Nanobody recognition of a strand surface on a Bacillales VOC domain protein

A binding site made mostly of β-strand poses a particular chemical problem. Here the target offers a broad, largely hydrophobic face, built from the side chains of M77, V101, M103, V108, F109, F111, Y118, F119 and A120. Polar groups interrupt it: N110 lies among the hydrophobic strand residues, E99 brings a negative charge, and S75 and T96 add hydroxyls in the loops. P104 offers a small, rigid, nonpolar surface. A binder must cover the greasy area with side chains of the right size while still satisfying the polar groups it would otherwise bury.

The target is a VOC domain-containing protein from Bacillales, possibly one domain of a longer chain. The structures are computer predictions and the verdicts on binding were computed from their interfaces; nothing here was measured.

Target sequence: MISKIGQIMVYVNDQDQAVKFWTEMVGFQVIAEENNGEMRWIEIAPTKEAETSIILHDKELVAKMSPGLHLGTPSLMFFTENFEALHSHLTSHNITVGEVVTMPSGRVFNFADYEENYFAVMEK

The binder is a nanobody, a single antibody domain that usually recognizes its target through three loops, CDR1, CDR2 and CDR3. Residues are numbered sequentially along each chain, not by an antibody scheme.

Starting nanobody: QVQLVESGGGLVQAGGSLRLSCAASGFTISNRSMYWYRQAPGKEREWVAAIYSIGDRTEYADSVKGRFTISRDNAKNTVYLQMNSLKPEDTAVYYCYVLLSGQYWGQGTQVTVSA

The two are predicted to dock like this:
Amino acid sequence: MISKIGQIMVYVNDQDQAVKFWTEMVGFQVIAEENNGEMRWIEIAPTKEAETSIILHDKELVAKMSPGLHLGTPSLMFFTENFEALHSHLTSHNITVGEVVTMPSGRVFNFADYEENYFAVMEK
Amino acid sequence: QVQLVESGGGLVQAGGSLRLSCAASGFTISNRSMYWYRQAPGKEREWVAAIYSIGDRTEYADSVKGRFTISRDNAKNTVYLQMNSLKPEDTAVYYCYVLLSGQYWGQGTQVTVSA
Repeated sequence: MISKIGQIMVYVNDQDQAVKFWTEMVGFQVIAEENNGEMRWIEIAPTKEAETSIILHDKELVAKMSPGLHLGTPSLMFFTENFEALHSHLTSHNITVGEVVTMPSGRVFNFADYEENYFAVMEK
Repeated sequence: QVQLVESGGGLVQAGGSLRLSCAASGFTISNRSMYWYRQAPGKEREWVAAIYSIGDRTEYADSVKGRFTISRDNAKNTVYLQMNSLKPEDTAVYYCYVLLSGQYWGQGTQVTVSA
């Protein structure tokens, strides 16, 4: 039986800029980084204890190694207990941030990384 | 391209009924939560109704509960809002909304309820 969703792959054009975005703008940590000379894996998560992590992969290299793999950004909904602080931080650093929308389940907004990949955040 | 197009708005007397439609293209609504919002002149946009992806569970704002019904037709890729017992306070532009990787709004359809 599956016990957890362990890792989610996010394919990016510039892994260094992606790490900067996720750590500096969103507040994730780098959990691990591996490099075998051909591929580089960067594991990021909100905390070291997080149940699920994101792996940042080089999009062009993965496209070559795995033709036909769908490399689009998955639709991710992040949860935060710091909704206003995150929104203010992203806005103050000129990150693309969408409209705050009130849903029955809570407030939500989306934001774009440096490559125009969009992610959603819900208040918890 | 993801697109939402609302239709079915118009002028109706208080106590009357209207059925709004939201035709979706560029994605399949059958496994998505879909929403209706409205915006009256000079007011903030407010949530009206939701139909959720799982079990087609529905939820309504208190102001419309019992009078409005959201539904969908997956074959037509269309969401509906049946509005009964309309009141002048229901006068607004009605918007269809979906959250995928981005936020997508329709252009809106005007509903005007005369006393």

The starting nanobody had no reliably predicted placement on the target, so its contacts could not be read with any trust. Its CDR3 includes Y97, L99, L100, S101, G102 and Q103, a mix of aromatic, aliphatic, small and polar residues. Each candidate below was compared with the running best at that point, which at first was this starting design.

The first candidate combined L100A + S101I, two neighboring substitutions in CDR3. Together they were predicted to destabilize the complex, and the starting design was kept. One change trimmed a leucine to a methyl group, while the other replaced a small hydroxyl side chain with a branched hydrophobic one. Neither the old nor the new residues had a dependable placement, so the contacts do not explain the result, and the two effects cannot be separated.

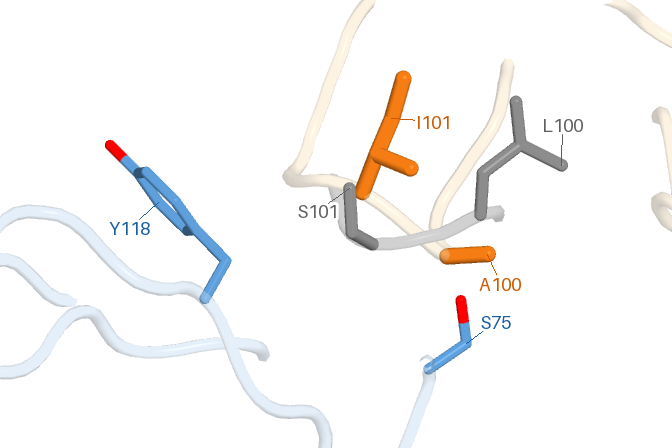
L100A + S101I in close-up, with the old side chains gray, the new ones orange and target residues S75 and Y118 blue. The close-ups each come from a single predicted structure, whose polar contacts are dashed; the discussion ignores those that don't recur across predictions.

The second candidate carried Y97V + L99D, also in CDR3. This pair, too, was predicted to destabilize the complex, leaving the starting design in place. Valine gave up the aromatic ring at position 97, and aspartate put a negative charge where leucine had been. An acid is probably a poor match for a hydrophobic surface, but no trustworthy pose showed where either residue would sit, so that remains a guess.

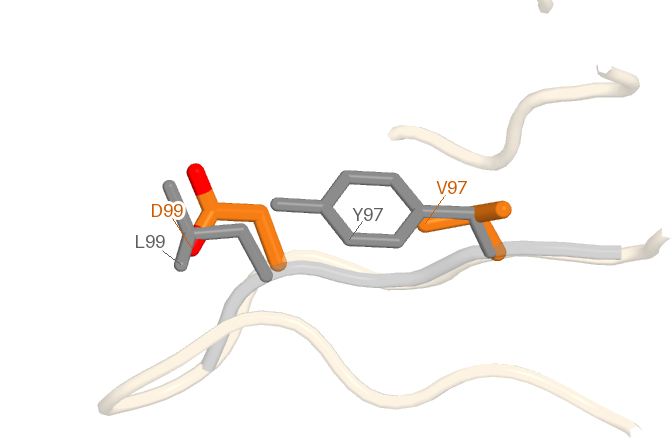
Y97V + L99D in close-up, the old binder laid onto the new pose, with no target residue close enough to be drawn.

L99F was tried next, on its own. The exchange of leucine for phenylalanine was predicted to destabilize the complex, and the starting design stayed the running best. The substitution kept the position hydrophobic while adding size and an aromatic ring. With no reliable pose before or after, the contacts gave no reason for the loss.

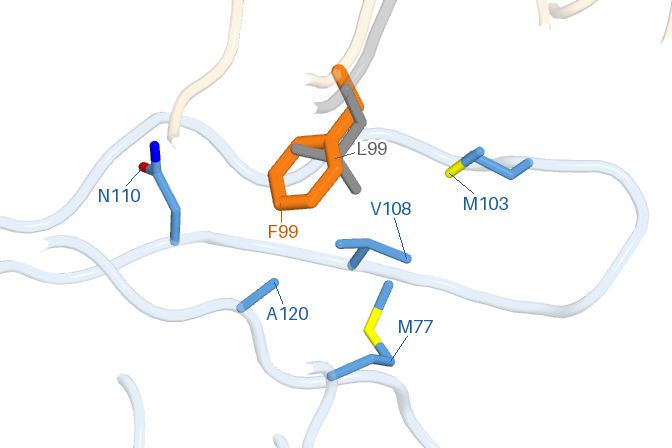
L99F in close-up, with target residues M77, M103, V108, N110 and A120.

The fourth candidate joined Y35S, at the CDR1 position, to L100R in CDR3. The computed verdict was again unfavorable: the pair was predicted to destabilize the complex, and it was not carried forward. Serine removed a large aromatic side chain, and arginine replaced a hydrophobic one with a long, positively charged one. Either could have been responsible, and with no dependable placement the contacts could not say which.

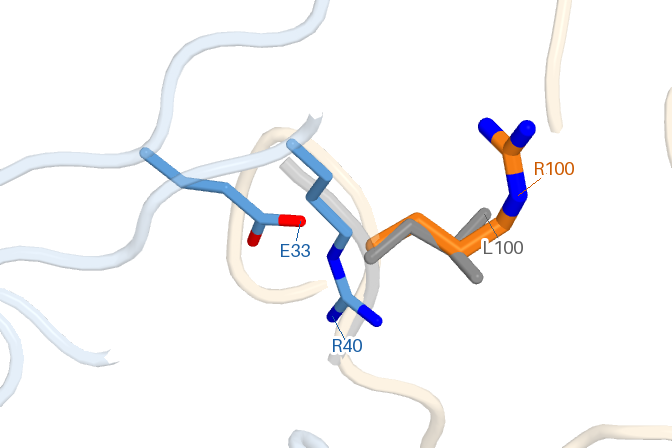
L100R in close-up, the old binder laid onto the new pose, with target residues E33 and R40.

A single substitution followed, S101N in CDR3. It was predicted to leave the stability of the complex about the same, so the starting design remained the reference. Serine and asparagine are both polar and uncharged, which may be why the exchange mattered little, although asparagine is larger and neither residue had a confident position against the target.

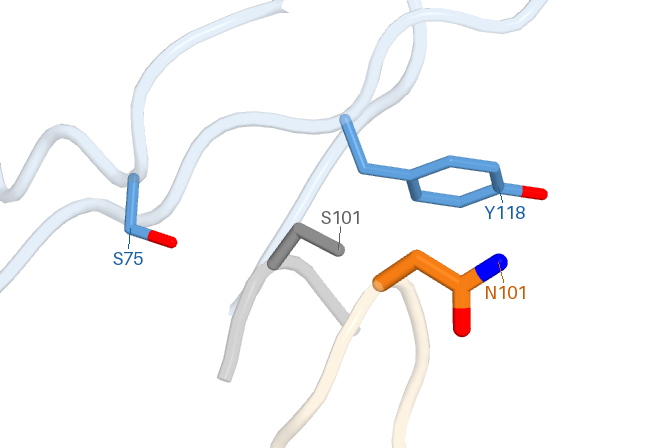
S101N in close-up, with target residues S75 and Y118.

In the sixth candidate, Y97W exchanged one aromatic residue of CDR3 for a larger one. It was predicted to stabilize the complex and became the running best. Y97 had shown no dependable contact, whereas W97 lay against the target's V101 and M103. The likely reason is that tryptophan's broad, mostly nonpolar ring system covers more of this hydrophobic strand surface than tyrosine does. Because the substitution was made alone, the predicted gain belongs to it.

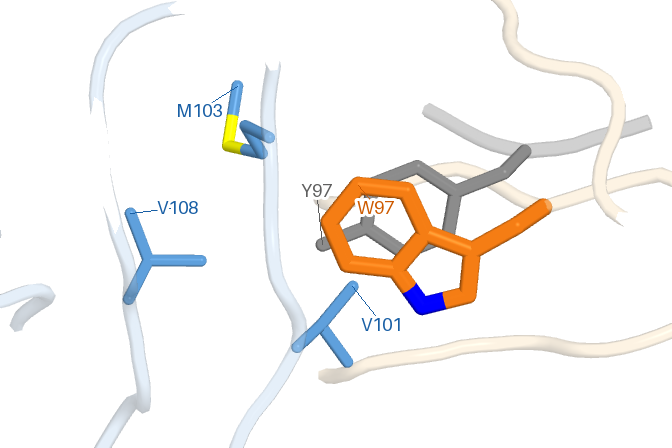
Y97W in close-up, with target residues V101, M103 and V108.

With W97 in place, the next candidate carried Y35M + E59W, touching CDR1 and CDR2. The pair was predicted to destabilize the complex strongly, and the running best was unchanged. In that design Y35 had rested against M103 and E59 against P104, both on the target. The variant had no reliable pose, and both contacts disappeared. Methionine is flexible and lacks an aromatic ring, so it may be a weaker partner for M103, but the bulky tryptophan at 59 could equally have caused the trouble.

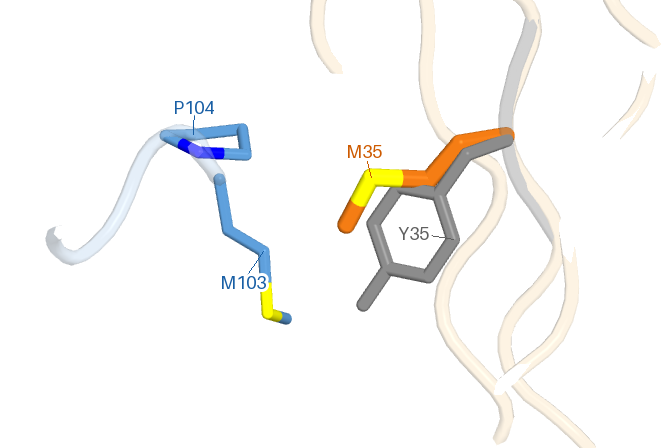
Y35M in close-up, the variant laid onto the earlier design's pose, with target residues M103 and P104.

L99F then returned, this time in the presence of W97. Its effect was predicted to be strongly destabilizing, and the running best held. Before the change, L99 had made only slight contact with M77, V108 and A120 of the target; afterwards F99 had no confident placement at all. A larger ring may have lacked room in this version of the loop, though the lost pose leaves that as conjecture.

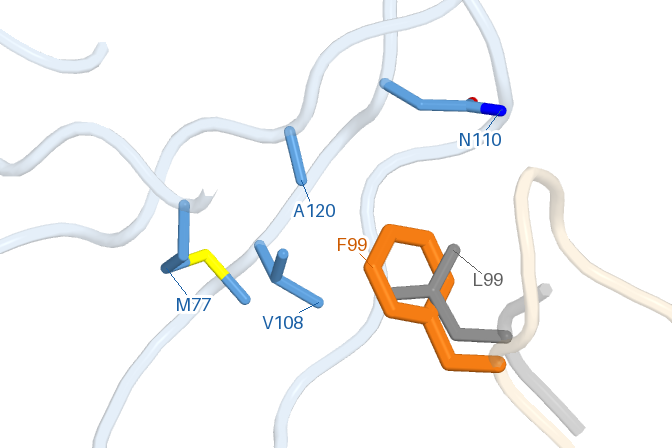
L99F in close-up, with target residues M77, V108, N110 and A120.

The ninth candidate tested G102W, near the end of CDR3. The substitution was predicted to stabilize the complex, and it was carried forward. G102, with no side chain beyond hydrogen, had only grazed the target's N110. W102 lay against T96, V97, G98, N110, F111 and Y118, and the backbone of the neighboring Q103 gained a hydrogen bond to N110. The inference is one of size and aromaticity: a large flat side chain covered a surface that glycine had left mostly open.

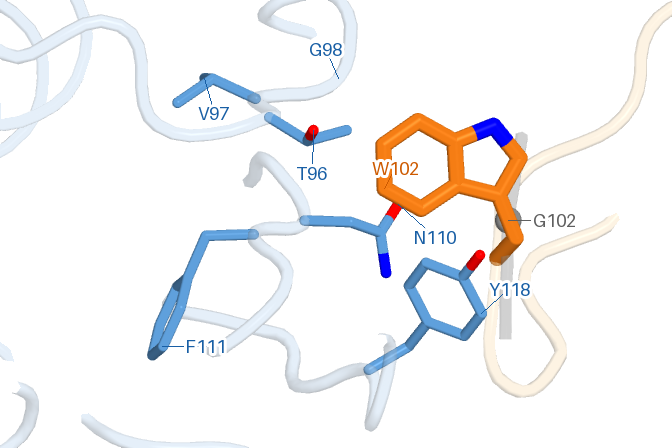
G102W in close-up, with target residues T96, V97, G98, N110, F111 and Y118.

Next came E59Y + L99A, one substitution in CDR2 and one in CDR3. Together they were predicted to destabilize the complex by a large margin, so the design with W97 and W102 stayed in front. E59 had made slight contact with P104, and L99 had lightly touched M77, M103, V108 and N110. Neither replacement had a dependable position. Alanine is probably too small to reach what leucine touched, but the tyrosine at 59 may have contributed as well.

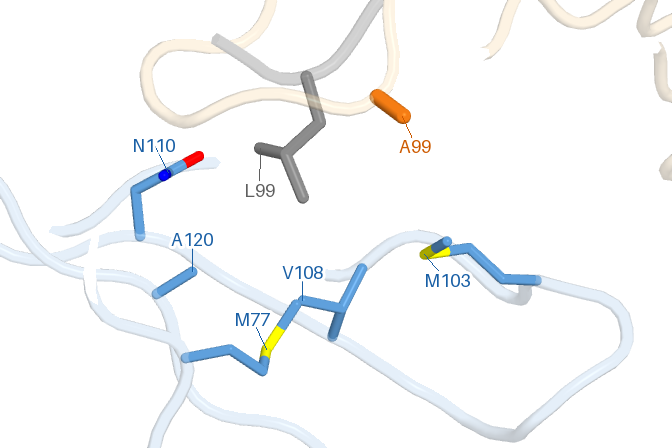
L99A in close-up, the variant laid onto the earlier design's pose, with target residues M77, M103, V108, N110 and A120.

The candidate after that carried Y35R + Y52G, in CDR1 and CDR2. It was predicted to be strongly destabilizing, and the running best did not change. Y35 had been lying against M103, while Y52 had brushed P104; with both tyrosines gone, no confident pose remained. A positive charge facing methionine is a plausible cost, as is the loss of the whole side chain at 52. The pair does not show how much each mattered.

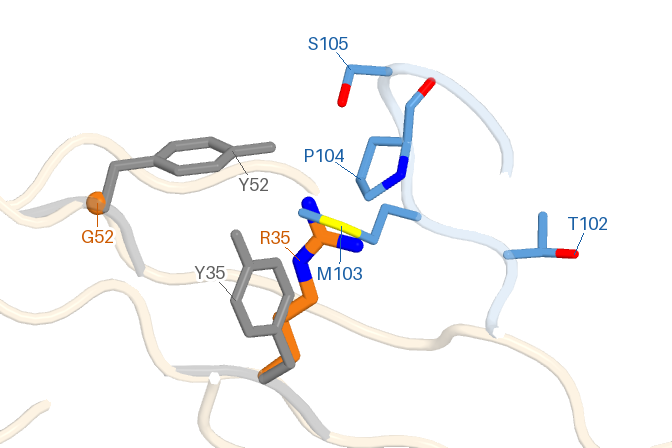
Y35R + Y52G in close-up, the variant laid onto the earlier design's pose, with target residues T102, M103, P104 and S105.

L99F + L100R came next, placed on the background that held both W97 and W102. The combination was predicted to stabilize the complex and became the new running best. L99 had made only light contacts, but F99 lay firmly against M77, M103, V108, F109, N110 and A120. At position 100, the backbone of R100 formed a hydrogen bond to N110, where L100 had only brushed that residue. S101 also came to rest against Y118, while the backbone hydrogen bond from Q103 to N110 was lost. An aromatic ring filling a hydrophobic patch is a reasonable explanation, but neither substitution was tested alone on this background, so the credit stays shared.

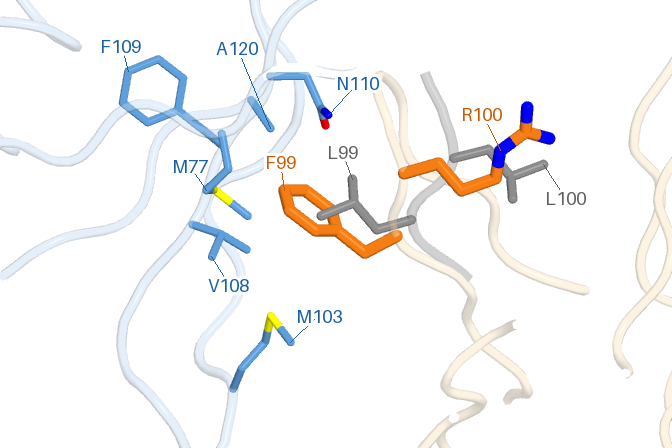
L99F + L100R in close-up, with target residues M77, M103, V108, F109, N110 and A120.

The following candidate changed two adjacent CDR3 residues, W102Q + Q103E. The model predicted strong destabilization, and the running best was kept. W102 had covered V97, G98, N110, F111 and Y118, while the side chain of Q103 had formed a hydrogen bond to the backbone of E99 and Q103 had also bonded to N110. All of this vanished along with a reliable pose. Losing the aromatic surface and placing an acid near the target's E99 are both likely penalties, and the pair cannot rank them.

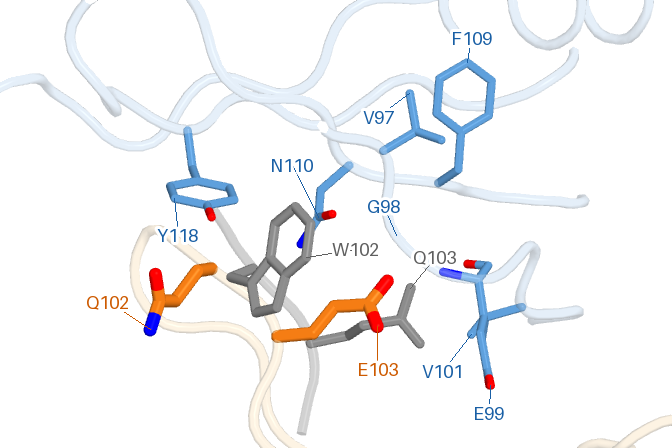
W102Q + Q103E in close-up, with target residues V97, G98, E99, V101, F109, N110 and Y118.

R32P + R57S moved the changes away from CDR3, to one position in CDR1 and one in CDR2. The pair was predicted to stabilize the complex and was carried forward. Neither arginine had held a steady contact with the target, and neither did the proline or serine that replaced them. Elsewhere, W102 gained contact with T96, and Q103 came to lie against E99. These modest shifts do not explain how the substitutions helped, nor whether both were needed.

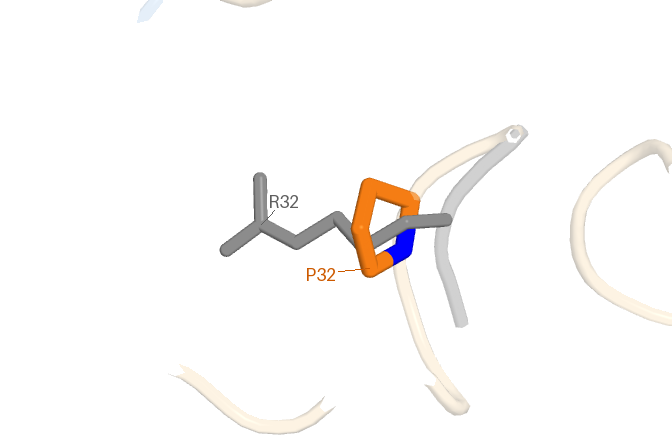
R32P in close-up, with no target residue close enough to be drawn.

F99H then probed the aromatic residue in the middle of CDR3. This single substitution was predicted to destabilize the complex strongly and was set aside. F99 had lain against M77, V108, F109, N110 and A120. H99 kept V108 and added a hydrogen bond to N110, but its contacts with M77, F109 and A120 were gone. W97 also lost V108, and Q103 lost its packing against E99. The probable cause is polarity: a smaller, more polar ring suits this hydrophobic patch less well, and the added hydrogen bond did not make up for it.

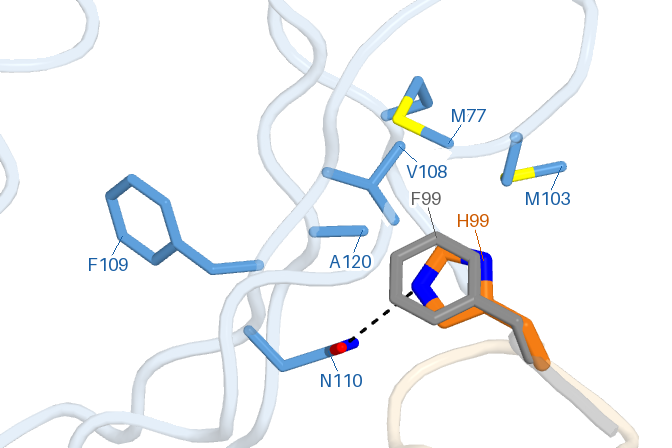
F99H in close-up, with target residues M77, M103, V108, F109, N110 and A120.

The same position was tested again with F99W. Here too the complex was predicted to be strongly destabilized, and F99 was retained. The contacts alone would not have suggested this: W99 still touched M77, V108, N110 and A120, added M103 and M122, and formed a hydrogen bond to N110. It did lose F109, and W97 no longer reached V108. Tryptophan may simply be too large here, disturbing its neighbor, but the listed contacts do not fully account for so large a loss.

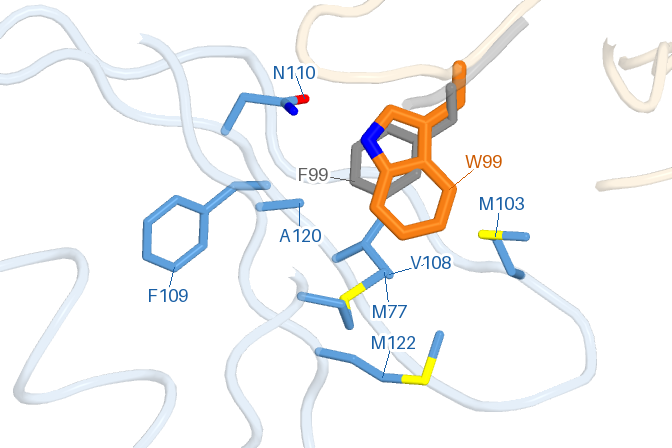
F99W in close-up, with target residues M77, M103, V108, F109, N110, A120 and M122.

S101M + Q103S altered two polar residues of CDR3. The prediction was strongly destabilizing, so the running best stood. The backbone of residue 101 kept its hydrogen bond to N110, but M101 did not retain the contact S101 had made with Y118. S103 formed a backbone hydrogen bond to N110, yet the side-chain bond from Q103 to the backbone of E99 was lost. So were the R100 backbone bond to N110 and the W97 contact with V108. Serine is probably too short to replace glutamine's reach, though the methionine may share the blame.

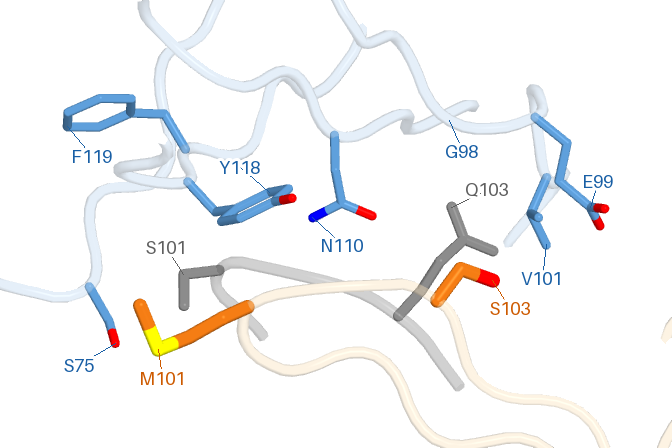
S101M + Q103S in close-up, with target residues S75, G98, E99, V101, N110, Y118 and F119.

S101M + Q103Y kept the methionine and placed a tyrosine at 103. It was likewise predicted to be strongly destabilizing and was not adopted. The contacts of S101 with N110 and Y118, and those of Q103 with E99 and N110, all disappeared, and no confident pose remained. Tyrosine lacks glutamine's amide group, which may matter beside E99 and N110, but the shared S101M was never tested alone.

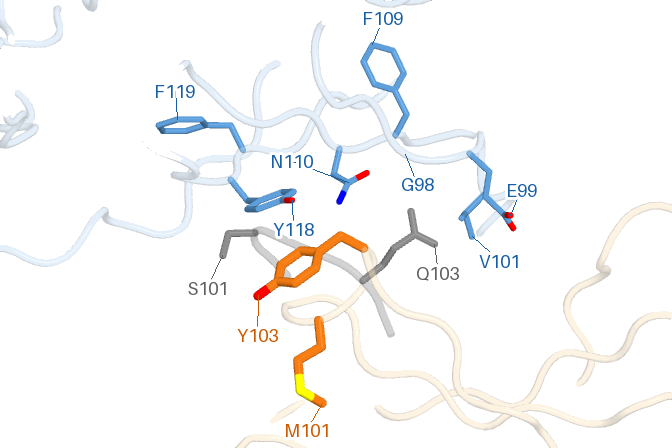
S101M + Q103Y in close-up, with target residues G98, E99, V101, F109, N110, Y118 and F119.

The overall best was therefore the candidate that introduced R32P + R57S, which also carried Y97W, G102W, L99F and L100R. It was predicted to be far more stable in complex than the starting design, with moderate confidence in its interface.

Best design: QVQLVESGGGLVQAGGSLRLSCAASGFTISNPSMYWYRQAPGKEREWVAAIYSIGDSTEYADSVKGRFTISRDNAKNTVYLQMNSLKPEDTAVYYCWVFRSWQYWGQGTQVTVSA

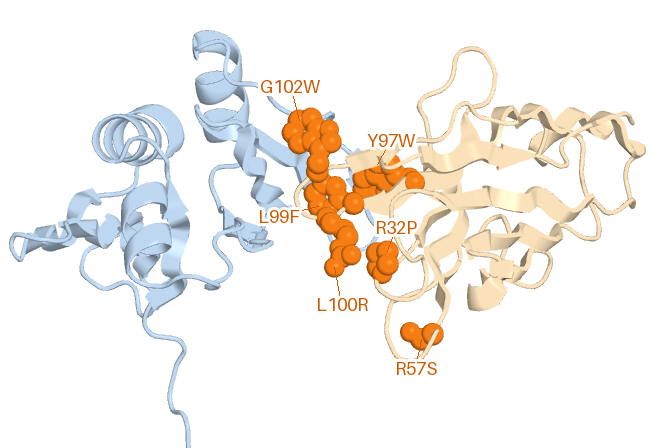
The whole complex of the best design, target pale blue and binder pale orange, with the side chains that differ from the start shown as orange spheres.

Taken together, the predictions favor a binder that covers this strand surface with aromatic side chains from CDR3 and meets its polar groups with precise hydrogen bonds. At position 97 they favor tryptophan, lying against V101, M103 and V108. At 102 they favor tryptophan over glycine, spread across T96, V97, G98, N110, F111 and Y118; glutamine there fared badly, though only alongside Q103E.

Position 99 asks for a closer fit. In the best design, phenylalanine covered M77, V108, F109, N110 and A120, and both histidine and tryptophan were predicted to be much worse. Yet phenylalanine also failed twice in earlier backgrounds and succeeded only together with L100R, once W102 was present. The value of a side chain here depends on the loop around it. Aspartate and alanine also did poorly, each in a pair.

At 103, glutamine appears well suited to E99 and N110, since glutamate, serine and tyrosine all accompanied large predicted losses, always with a second change. At 101, the small serine fits beside Y118, and methionine is best avoided, with the same caution. The backbones of residues 100 and 101 both bond to N110, so changes that might disturb the loop's path carry a risk. The arginine at 100 has no proven side-chain role.

Outside CDR3, the predictions favor keeping Y35 against M103, as serine, methionine and arginine all appeared in losing pairs. Large aromatic replacements for E59, near P104, also look unpromising, but were never isolated. Several framework residues complete the modelled interface and were left untested: R45 forms a salt bridge with E99, W105 a hydrogen bond to the same residue, Y37 a hydrogen bond to the backbone of T102, and W47 lies against P104. They are sensible residues to preserve. What to avoid, above all, is an acid near E99, a polar or undersized side chain over the hydrophobic strands, and the assumption that a bigger ring is always better.